Q: The target is zebrafish Ribonuclease-like 3: QPAEIRRRYEHFLTQHVYGGITEQTCDRVMRQRRITRFPTGNDCKEVNTFIQANGNHVRTVCTGGGTRQTDNRDLYMSNNQFTVITCTLRSGERHPNCRYRGKESSRKIVVACEGEWPTHYEKGVIV

The starting binder is a nanobody: EVQLVESGGGLVQAGGSLRLFCAASGFTFREYFMAWLRQAPGKRREWVALIDTDGDKSYAKSVKDRFTISRDNAKNTVSLQMNSLKPEDTAIYFCAKMPEGWGEEDISWGQGTQVTVSS

In silico complex, binder last:
Amino acid sequence: QPAEIRRRYEHFLTQHVYGGITEQTCDRVMRQRRITRFPTGNDCKEVNTFIQANGNHVRTVCTGGGTRQTDNRDLYMSNNQFTVITCTLRSGERHPNCRYRGKESSRKIVVACEGEWPTHYEKGVIV
Amino acid sequence: EVQLVESGGGLVQAGGSLRLFCAASGFTFREYFMAWLRQAPGKRREWVALIDTDGDKSYAKSVKDRFTISRDNAKNTVSLQMNSLKPEDTAIYFCAKMPEGWGEEDISWGQGTQVTVSS
């Protein structure tokens, strides 16, 4: 069970956390990290949000830096805003031909926490 | 339960216009990206247009400047204005609730509405 949570957390980091993400780097990061519509194959994913932070900073949302959102889910909203880059597919069907438009914004982030570990990115919320 | 109900499809001559409409319920609509996708016979479902929570719009290259996506957060509706229609636009059009996380299994969409463009 702890090994499964760690694997989901590492996957979450790959999918959604990169301190060096910018609006201009979506094509490269989506390709290099193999971010695809399905867990297998190389189909382009239509939209993916990256948090411009390190993993330890994002983890704070699960360890006192966030507020639980619903009784039915372990979703937590960050107390502070994060810079996020949303990559939206502009053209292409399969890597390496996926081309993205990047958009930077400042949002509170909503993530699922399994204990102290974020494992899913749900949405960003304007304050 | 998430529900997305598309309407406004039909038969139209090339060069004509249609407006598609999507009524959404079962989620906090204003907090999610919304999209239109389409599927032509024998083809994969493809992205058409997306509108984010700020109202910023993105379009597939094949429809840019001809199609306009819009949303009404007060009525929980998404629309797609389609102008200068071509036979290649013939497809079933789906409204979708688009997660910013995970893959296709996390997308919610409706049953779709048929658009047929005749020459």

Where do they meet?

A: Mostly on the target's strands. Numbering each chain sequentially, without an antibody scheme, CDR1 lies by target Val47, Glu122 and Lys123. CDR2 faces Thr88 and the basic Arg101, Lys103 and Arg107, while CDR3 reaches His11, Arg37, Phe38 and Thr49. All structures and binding changes here are computed predictions, not laboratory measurements.

Q: What does E31Y do? Binder Glu31 forms a salt bridge with target Lys123.

A: The mutant ranks worse than the start. Tyr31 rests against target Lys123 and Val125, which may not repay the lost charge pair.

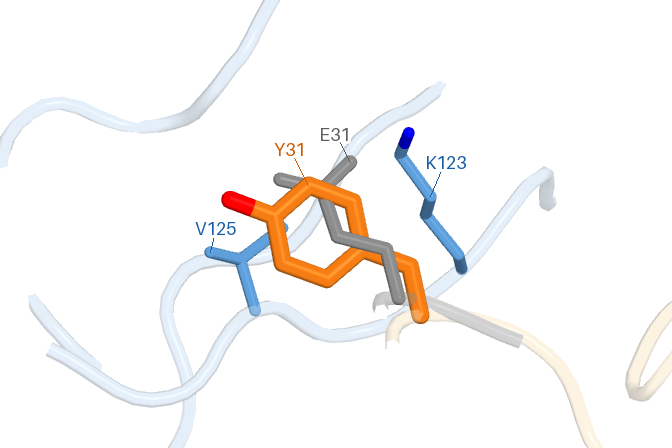
E31Y beside target Lys123 and Val125, with the old side chain gray, the new one orange and target residues blue. Each close-up shows one of several predicted models, with close polar atoms joined by dashes; the text counts only contacts that most of the models share.

Q: And E31Y/D54Y/D56W? Besides Glu31's bridge, both aspartates pair with target Lys103, and Asp54 also with Arg107.

A: It scores far below the start. Tyr31 meets target Val125, Tyr54 meets Lys103 and Ile126, and Trp56 covers Thr88, Arg90 and Arg101. Removing so much negative charge opposite a basic surface is probably costly.

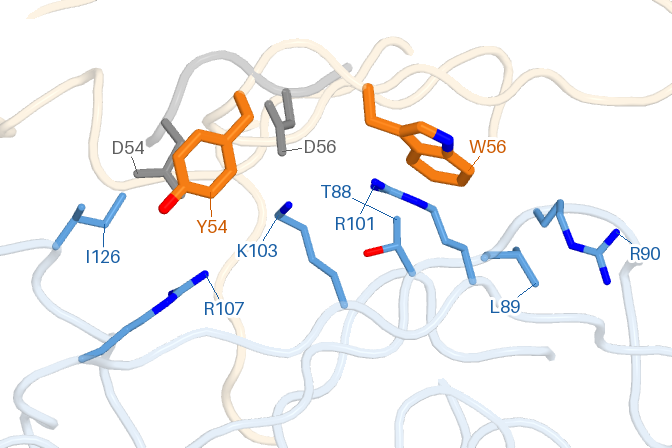
D56W and D54Y near target Thr88, Arg101, Lys103 and Ile126.

Q: What about F33H/D56W? Binder Phe33 touches target Val47 and Thr86, and Asp56 pairs with Lys103.

A: The modelled interaction gets stronger, making this the running best. In a shifted pose, His33 keeps target Val47, Trp56 lies against Thr88 and Arg101, and CDR2 gains hydrogen bonds to Thr88, Leu89 and Arg107. That reseating may explain the gain, though neither substitution is isolated.

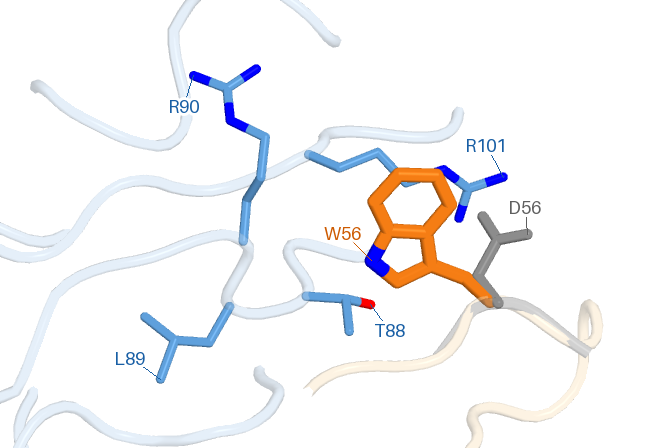
D56W near target Thr88 and Arg101, with the old binder overlaid on the new pose.

Q: How does T53Q/W102T fare? Binder Thr53 hydrogen-bonds to target Arg107, and Trp102 touches His11, Gln15 and Pro39.

A: It ranks about level and is not kept. The pose moves, Gln53 meets target Ile126, and Thr102 hydrogen-bonds to His16 and His120, perhaps offsetting the lost ring.

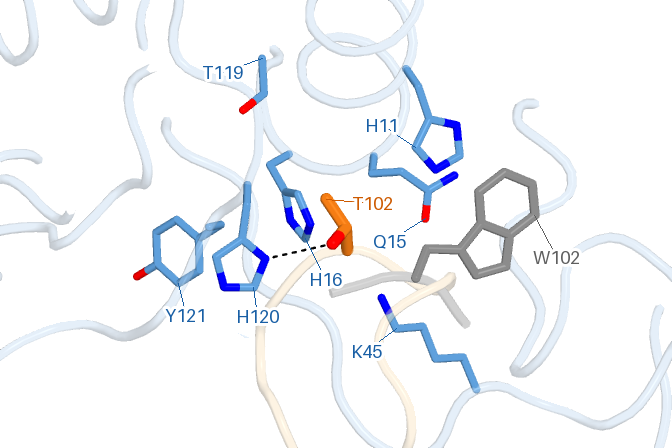
W102T among target His11, Gln15, His16 and His120.

Q: E31I/W102L replaces that same tryptophan, plus the glutamate paired with target Lys123. What follows?

A: By the model, it is far less likely to bind. The binder shifts, Ile31 has no stable partner, and Leu102 sits at target Lys123. Losing both original contacts together may unseat the loops.

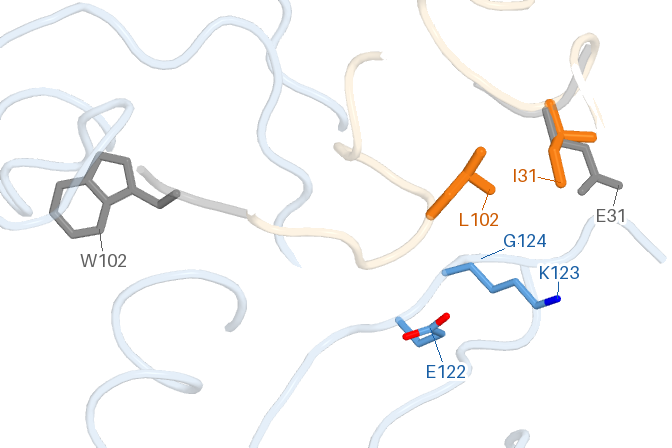
W102L and E31I with target Glu122, Lys123 and Gly124, the old binder overlaid on the new pose.

Q: And W102A/E104H? Binder Trp102 lies by target His11, while Glu104 has no consistent contact.

A: The ranking hardly moves, so the running best stays. Ala102 touches target Phe12 and His104 picks up Pro39, possibly compensating for the tryptophan.

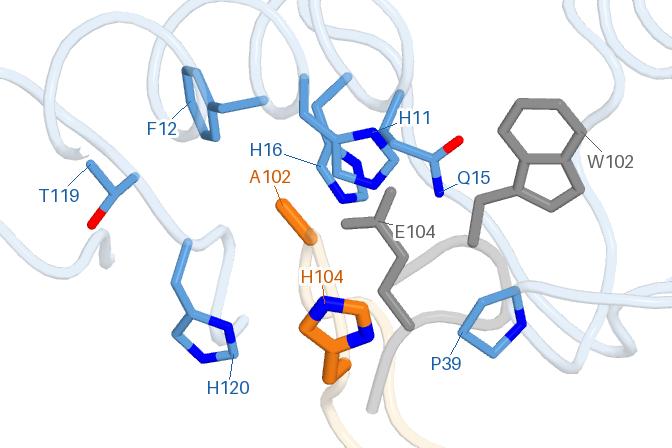
W102A and E104H near target His11, Phe12 and Pro39, the old binder overlaid on the new pose.

Q: What of W56D/S58T? Binder Trp56 covers target Thr88 and Arg101, and Ser58 hydrogen-bonds to Leu89's backbone.

A: It scores about the same and is set aside. Asp56 pairs with target Lys103 while Thr58 takes over Thr88 and Arg101, apparently an even trade.

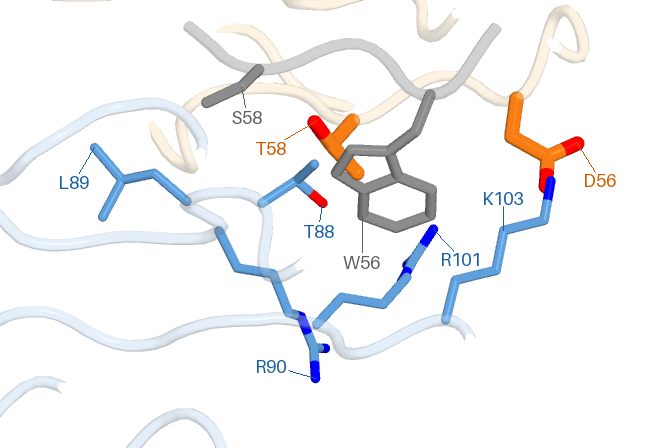
S58T and W56D beside target Thr88, Arg101 and Lys103.

Q: H33Y/W56S/S58N changes those two positions and the histidine touching target Val47. How does it rank?

A: Far worse. The pose shifts, with hydrogen bonds from Tyr33 to target Thr86 and Arg107, Ser56 to Lys103, and Asn58 to Thr88 and Arg101. Binder Thr53 and Asp54 both lose Arg107, so the larger ring may be displacing CDR2.

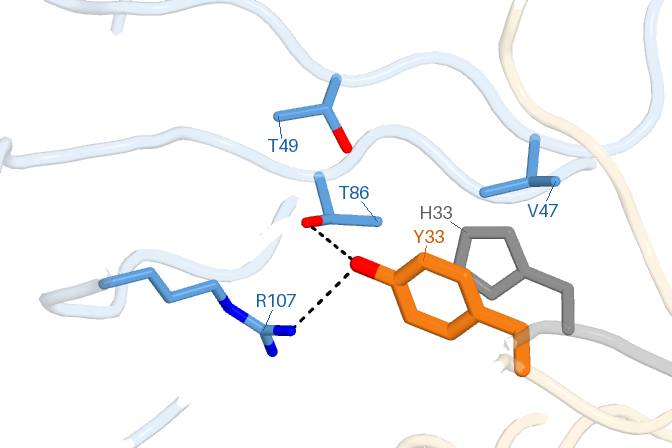
H33Y among target Val47, Thr86 and Arg107.

Q: And Y32W/W56D? Binder Tyr32 touches target Lys123 and hydrogen-bonds to Glu122, while Trp56 covers Thr88 and Arg101.

A: This scores above the running best and replaces it. Trp32 lies against target Glu122 and Lys123 without the hydrogen bond, and Asp56 bridges both Arg101 and Lys103. The broader ring, the charge pairing or both could be responsible.

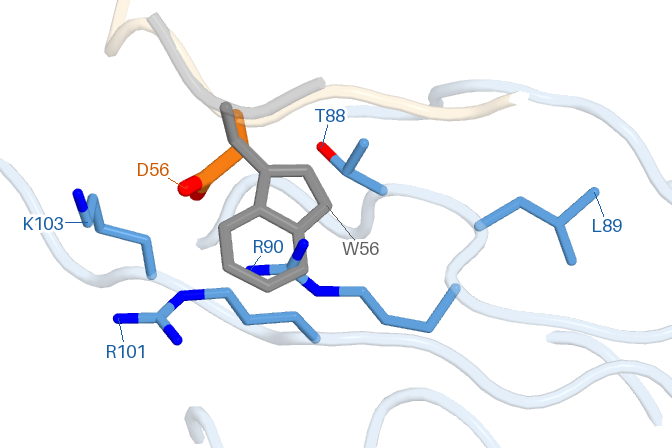
W56D beside target Thr88, Arg101 and Lys103.

Q: W32Y/D54Y/D56W undoes both of those and replaces binder Asp54, which touches target Lys103 and pairs with Arg107. What happens?

A: The ranking is essentially unchanged, and the mutant is not kept. Tyr32 regains its bond to target Glu122, and Trp56 touches Arg101. Tyr54 hydrogen-bonds to Ser105 and Arg107, plausibly standing in for the salt bridge.

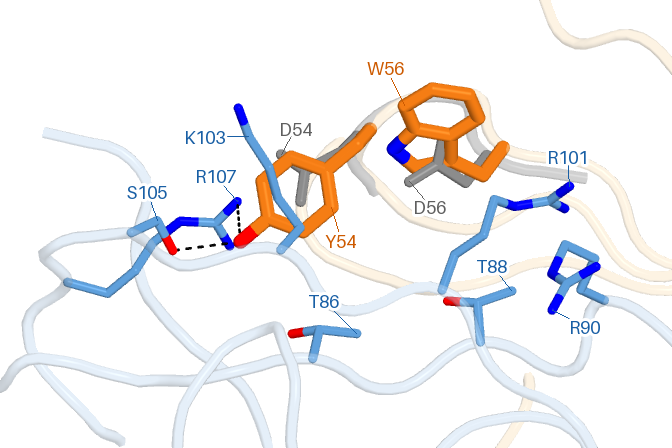
D54Y and D56W near target Arg101, Lys103, Ser105 and Arg107.

Q: What about E31Y/D56W/P99G? Binder Glu31 pairs with target Lys123, Asp56 with Arg101 and Lys103, and Pro99 has no regular partner.

A: It is more likely to bind, by the model, and becomes the running best. Tyr31 spreads over target Lys123, Val125 and Ile126, and Trp56 over Thr88, Arg90 and Arg101. Gly99 makes no lasting contact, but binder Gly103 gains a backbone hydrogen bond to target Arg37. Glycine may let CDR3 settle differently, though the credit cannot be divided.

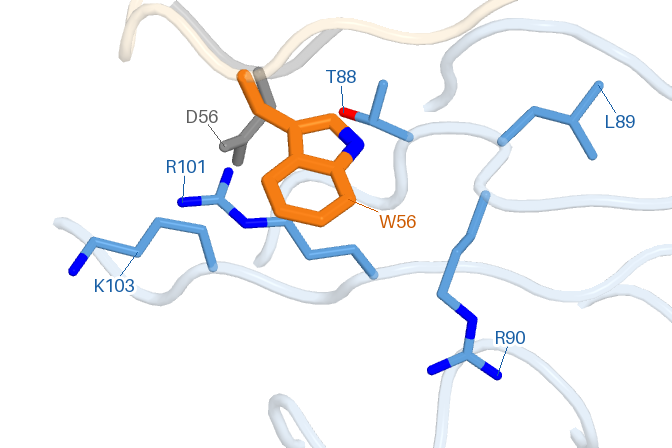
D56W beside target Thr88, Arg90 and Arg101.

Q: And G103E, at the glycine bonded to target Arg37?

A: The modelled interaction gets weaker. Glu103 loses that bond and finds no steady replacement, suggesting that the loop needs glycine's flexibility or small size.

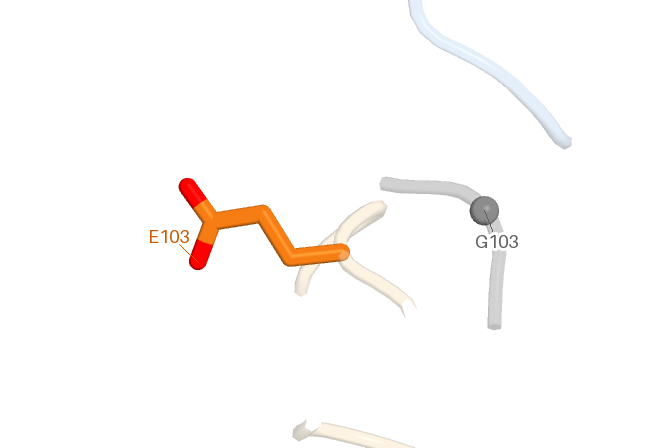
G103E, with the old binder overlaid on the new pose and no target residue near enough to draw.

Q: How does H33L/D54Y/S58M do? The old residues contact target Val47, Arg107 and Leu89's backbone, respectively.

A: It ranks far worse. The model cannot place this binder reliably, so no contacts explain the drop.

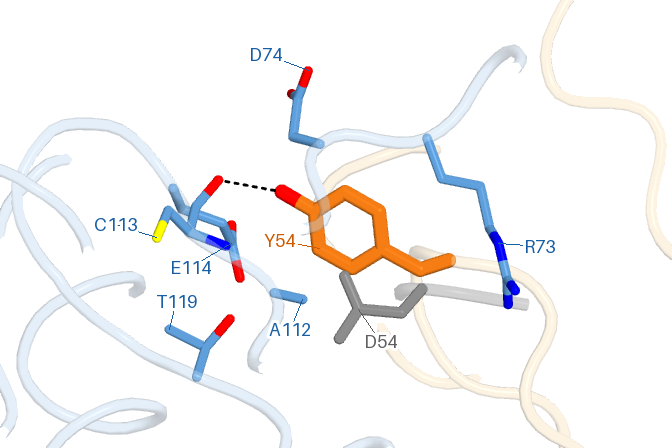
D54Y with target Arg73, Asp74 and Glu114, the old binder overlaid on the new pose.

Q: What does E104W do? Binder Glu104 only grazes target Phe38.

A: It ranks slightly better and is carried forward. Trp104 lies against target Arg37 and Phe38, and binder Trp102 gains a hydrogen bond to Thr36's backbone. Fuller coverage of this target loop probably helps.

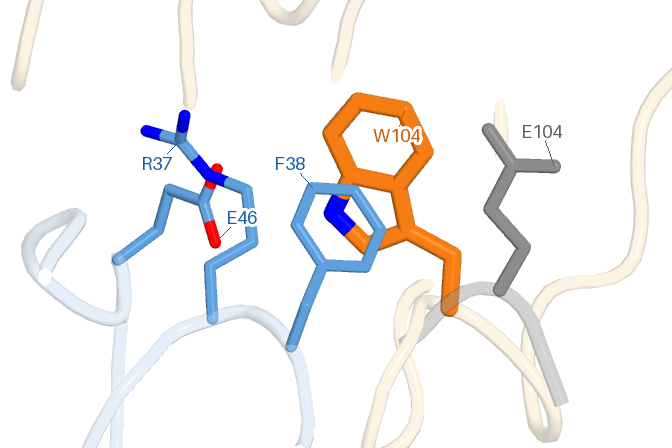
E104W beside target Arg37, Phe38 and Glu46.

Q: And W32Y/W56D/S58D? Binder Trp32 touches target Glu122 and Lys123, Trp56 covers Thr88, Arg90 and Arg101, and Ser58 bonds to Leu89.

A: The mutant scores far below the running best. Tyr32 hydrogen-bonds to target Glu122, Asp56 bridges Arg101 and Lys103, and Asp58 bridges Arg90 and Arg101. In this background, salt bridges seemingly cannot replace the tryptophans' packing.

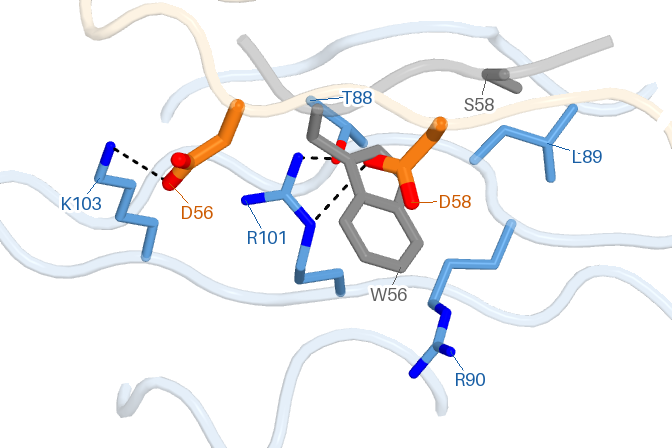
W56D and S58D near target Arg90, Arg101 and Lys103.

Q: W56D/W104E/E105S removes that same Trp56, the tryptophan on target Arg37 and Phe38, and a glutamate without stable contacts. What results?

A: A much weaker modelled interaction. Asp56 pairs with target Lys103, Glu104 keeps only Phe38, and Ser105 stays unengaged. Losing two broad aromatic surfaces is a likely cause.

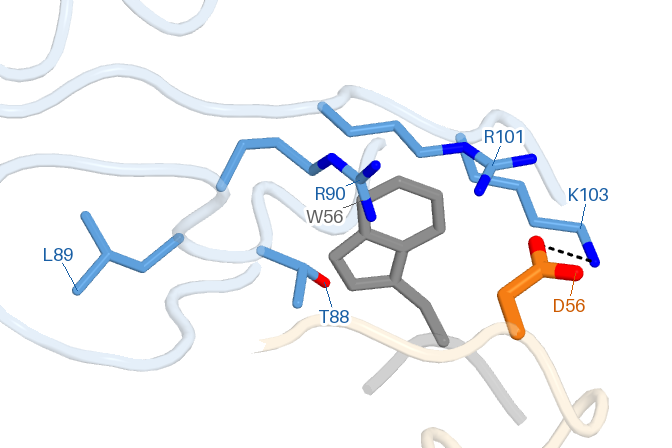
W56D near target Thr88, Arg101 and Lys103.

Q: What about W32Y/H33Y? Binder Trp32 rests on target Glu122 and Lys123, and His33 on Val47.

A: It ranks far worse. Tyr32 hydrogen-bonds to target Glu122, and Tyr33 spans Val47, Thr86 and Thr88, while CDR2 loses hydrogen bonds to Thr88 and Arg107. Crowding by Tyr33 is plausible, but it is never tested alone.

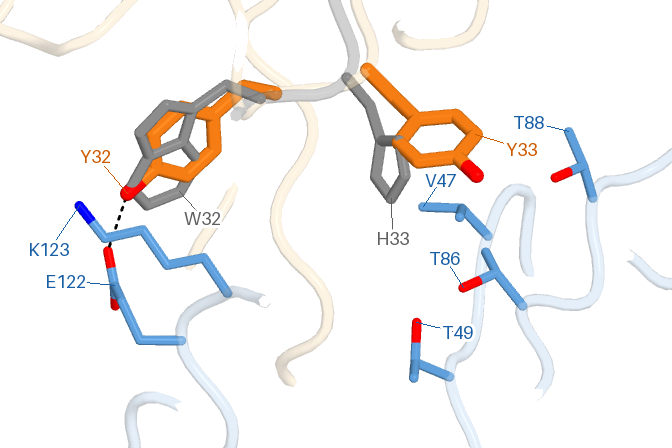
H33Y and W32Y near target Val47, Thr88, Glu122 and Lys123.

Q: Which design is best overall?

A: E31Y/Y32W/F33H/D56W/P99G/E104W, which ranks far better than the start and has a confidently predicted interface: EVQLVESGGGLVQAGGSLRLFCAASGFTFRYWHMAWLRQAPGKRREWVALIDTDGWKSYAKSVKDRFTISRDNAKNTVSLQMNSLKPEDTAIYFCAKMGEGWGWEDISWGQGTQVTVSS

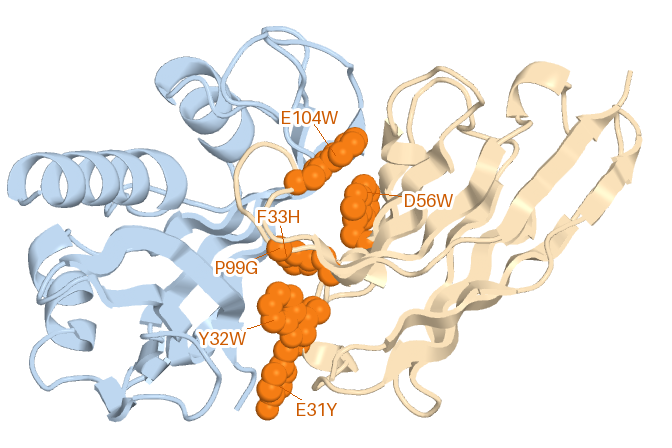
The final complex, with the target pale blue, the binder pale orange and substituted side chains as orange spheres.

Q: What does this target want from a binder?

A: The predictions favor aromatic packing around a polar CDR2 core. Binder Tyr31 covers target Val125 and Ile126, Trp32 covers Glu122 and Lys123, Trp56 covers Thr88, Arg90 and Arg101, and Trp104 covers Arg37 and Phe38. Binder Asp52 and Asp54 balance target Arg101 and Arg107, His33 sits on Val47, and Ser58, Glu100 and Gly103 hydrogen-bond to Leu89, Thr49 and Arg37, respectively.

Context matters: Tyr31 alone ranks worse, and Asp56 suits earlier designs but features in large later losses. The predictions argue against replacing Gly103, removing the acids at binder positions 31, 54 and 56 together, or giving up two interface tryptophans at once. They also favor keeping His33, since every mutant replacing it ranks far worse, although always alongside other substitutions.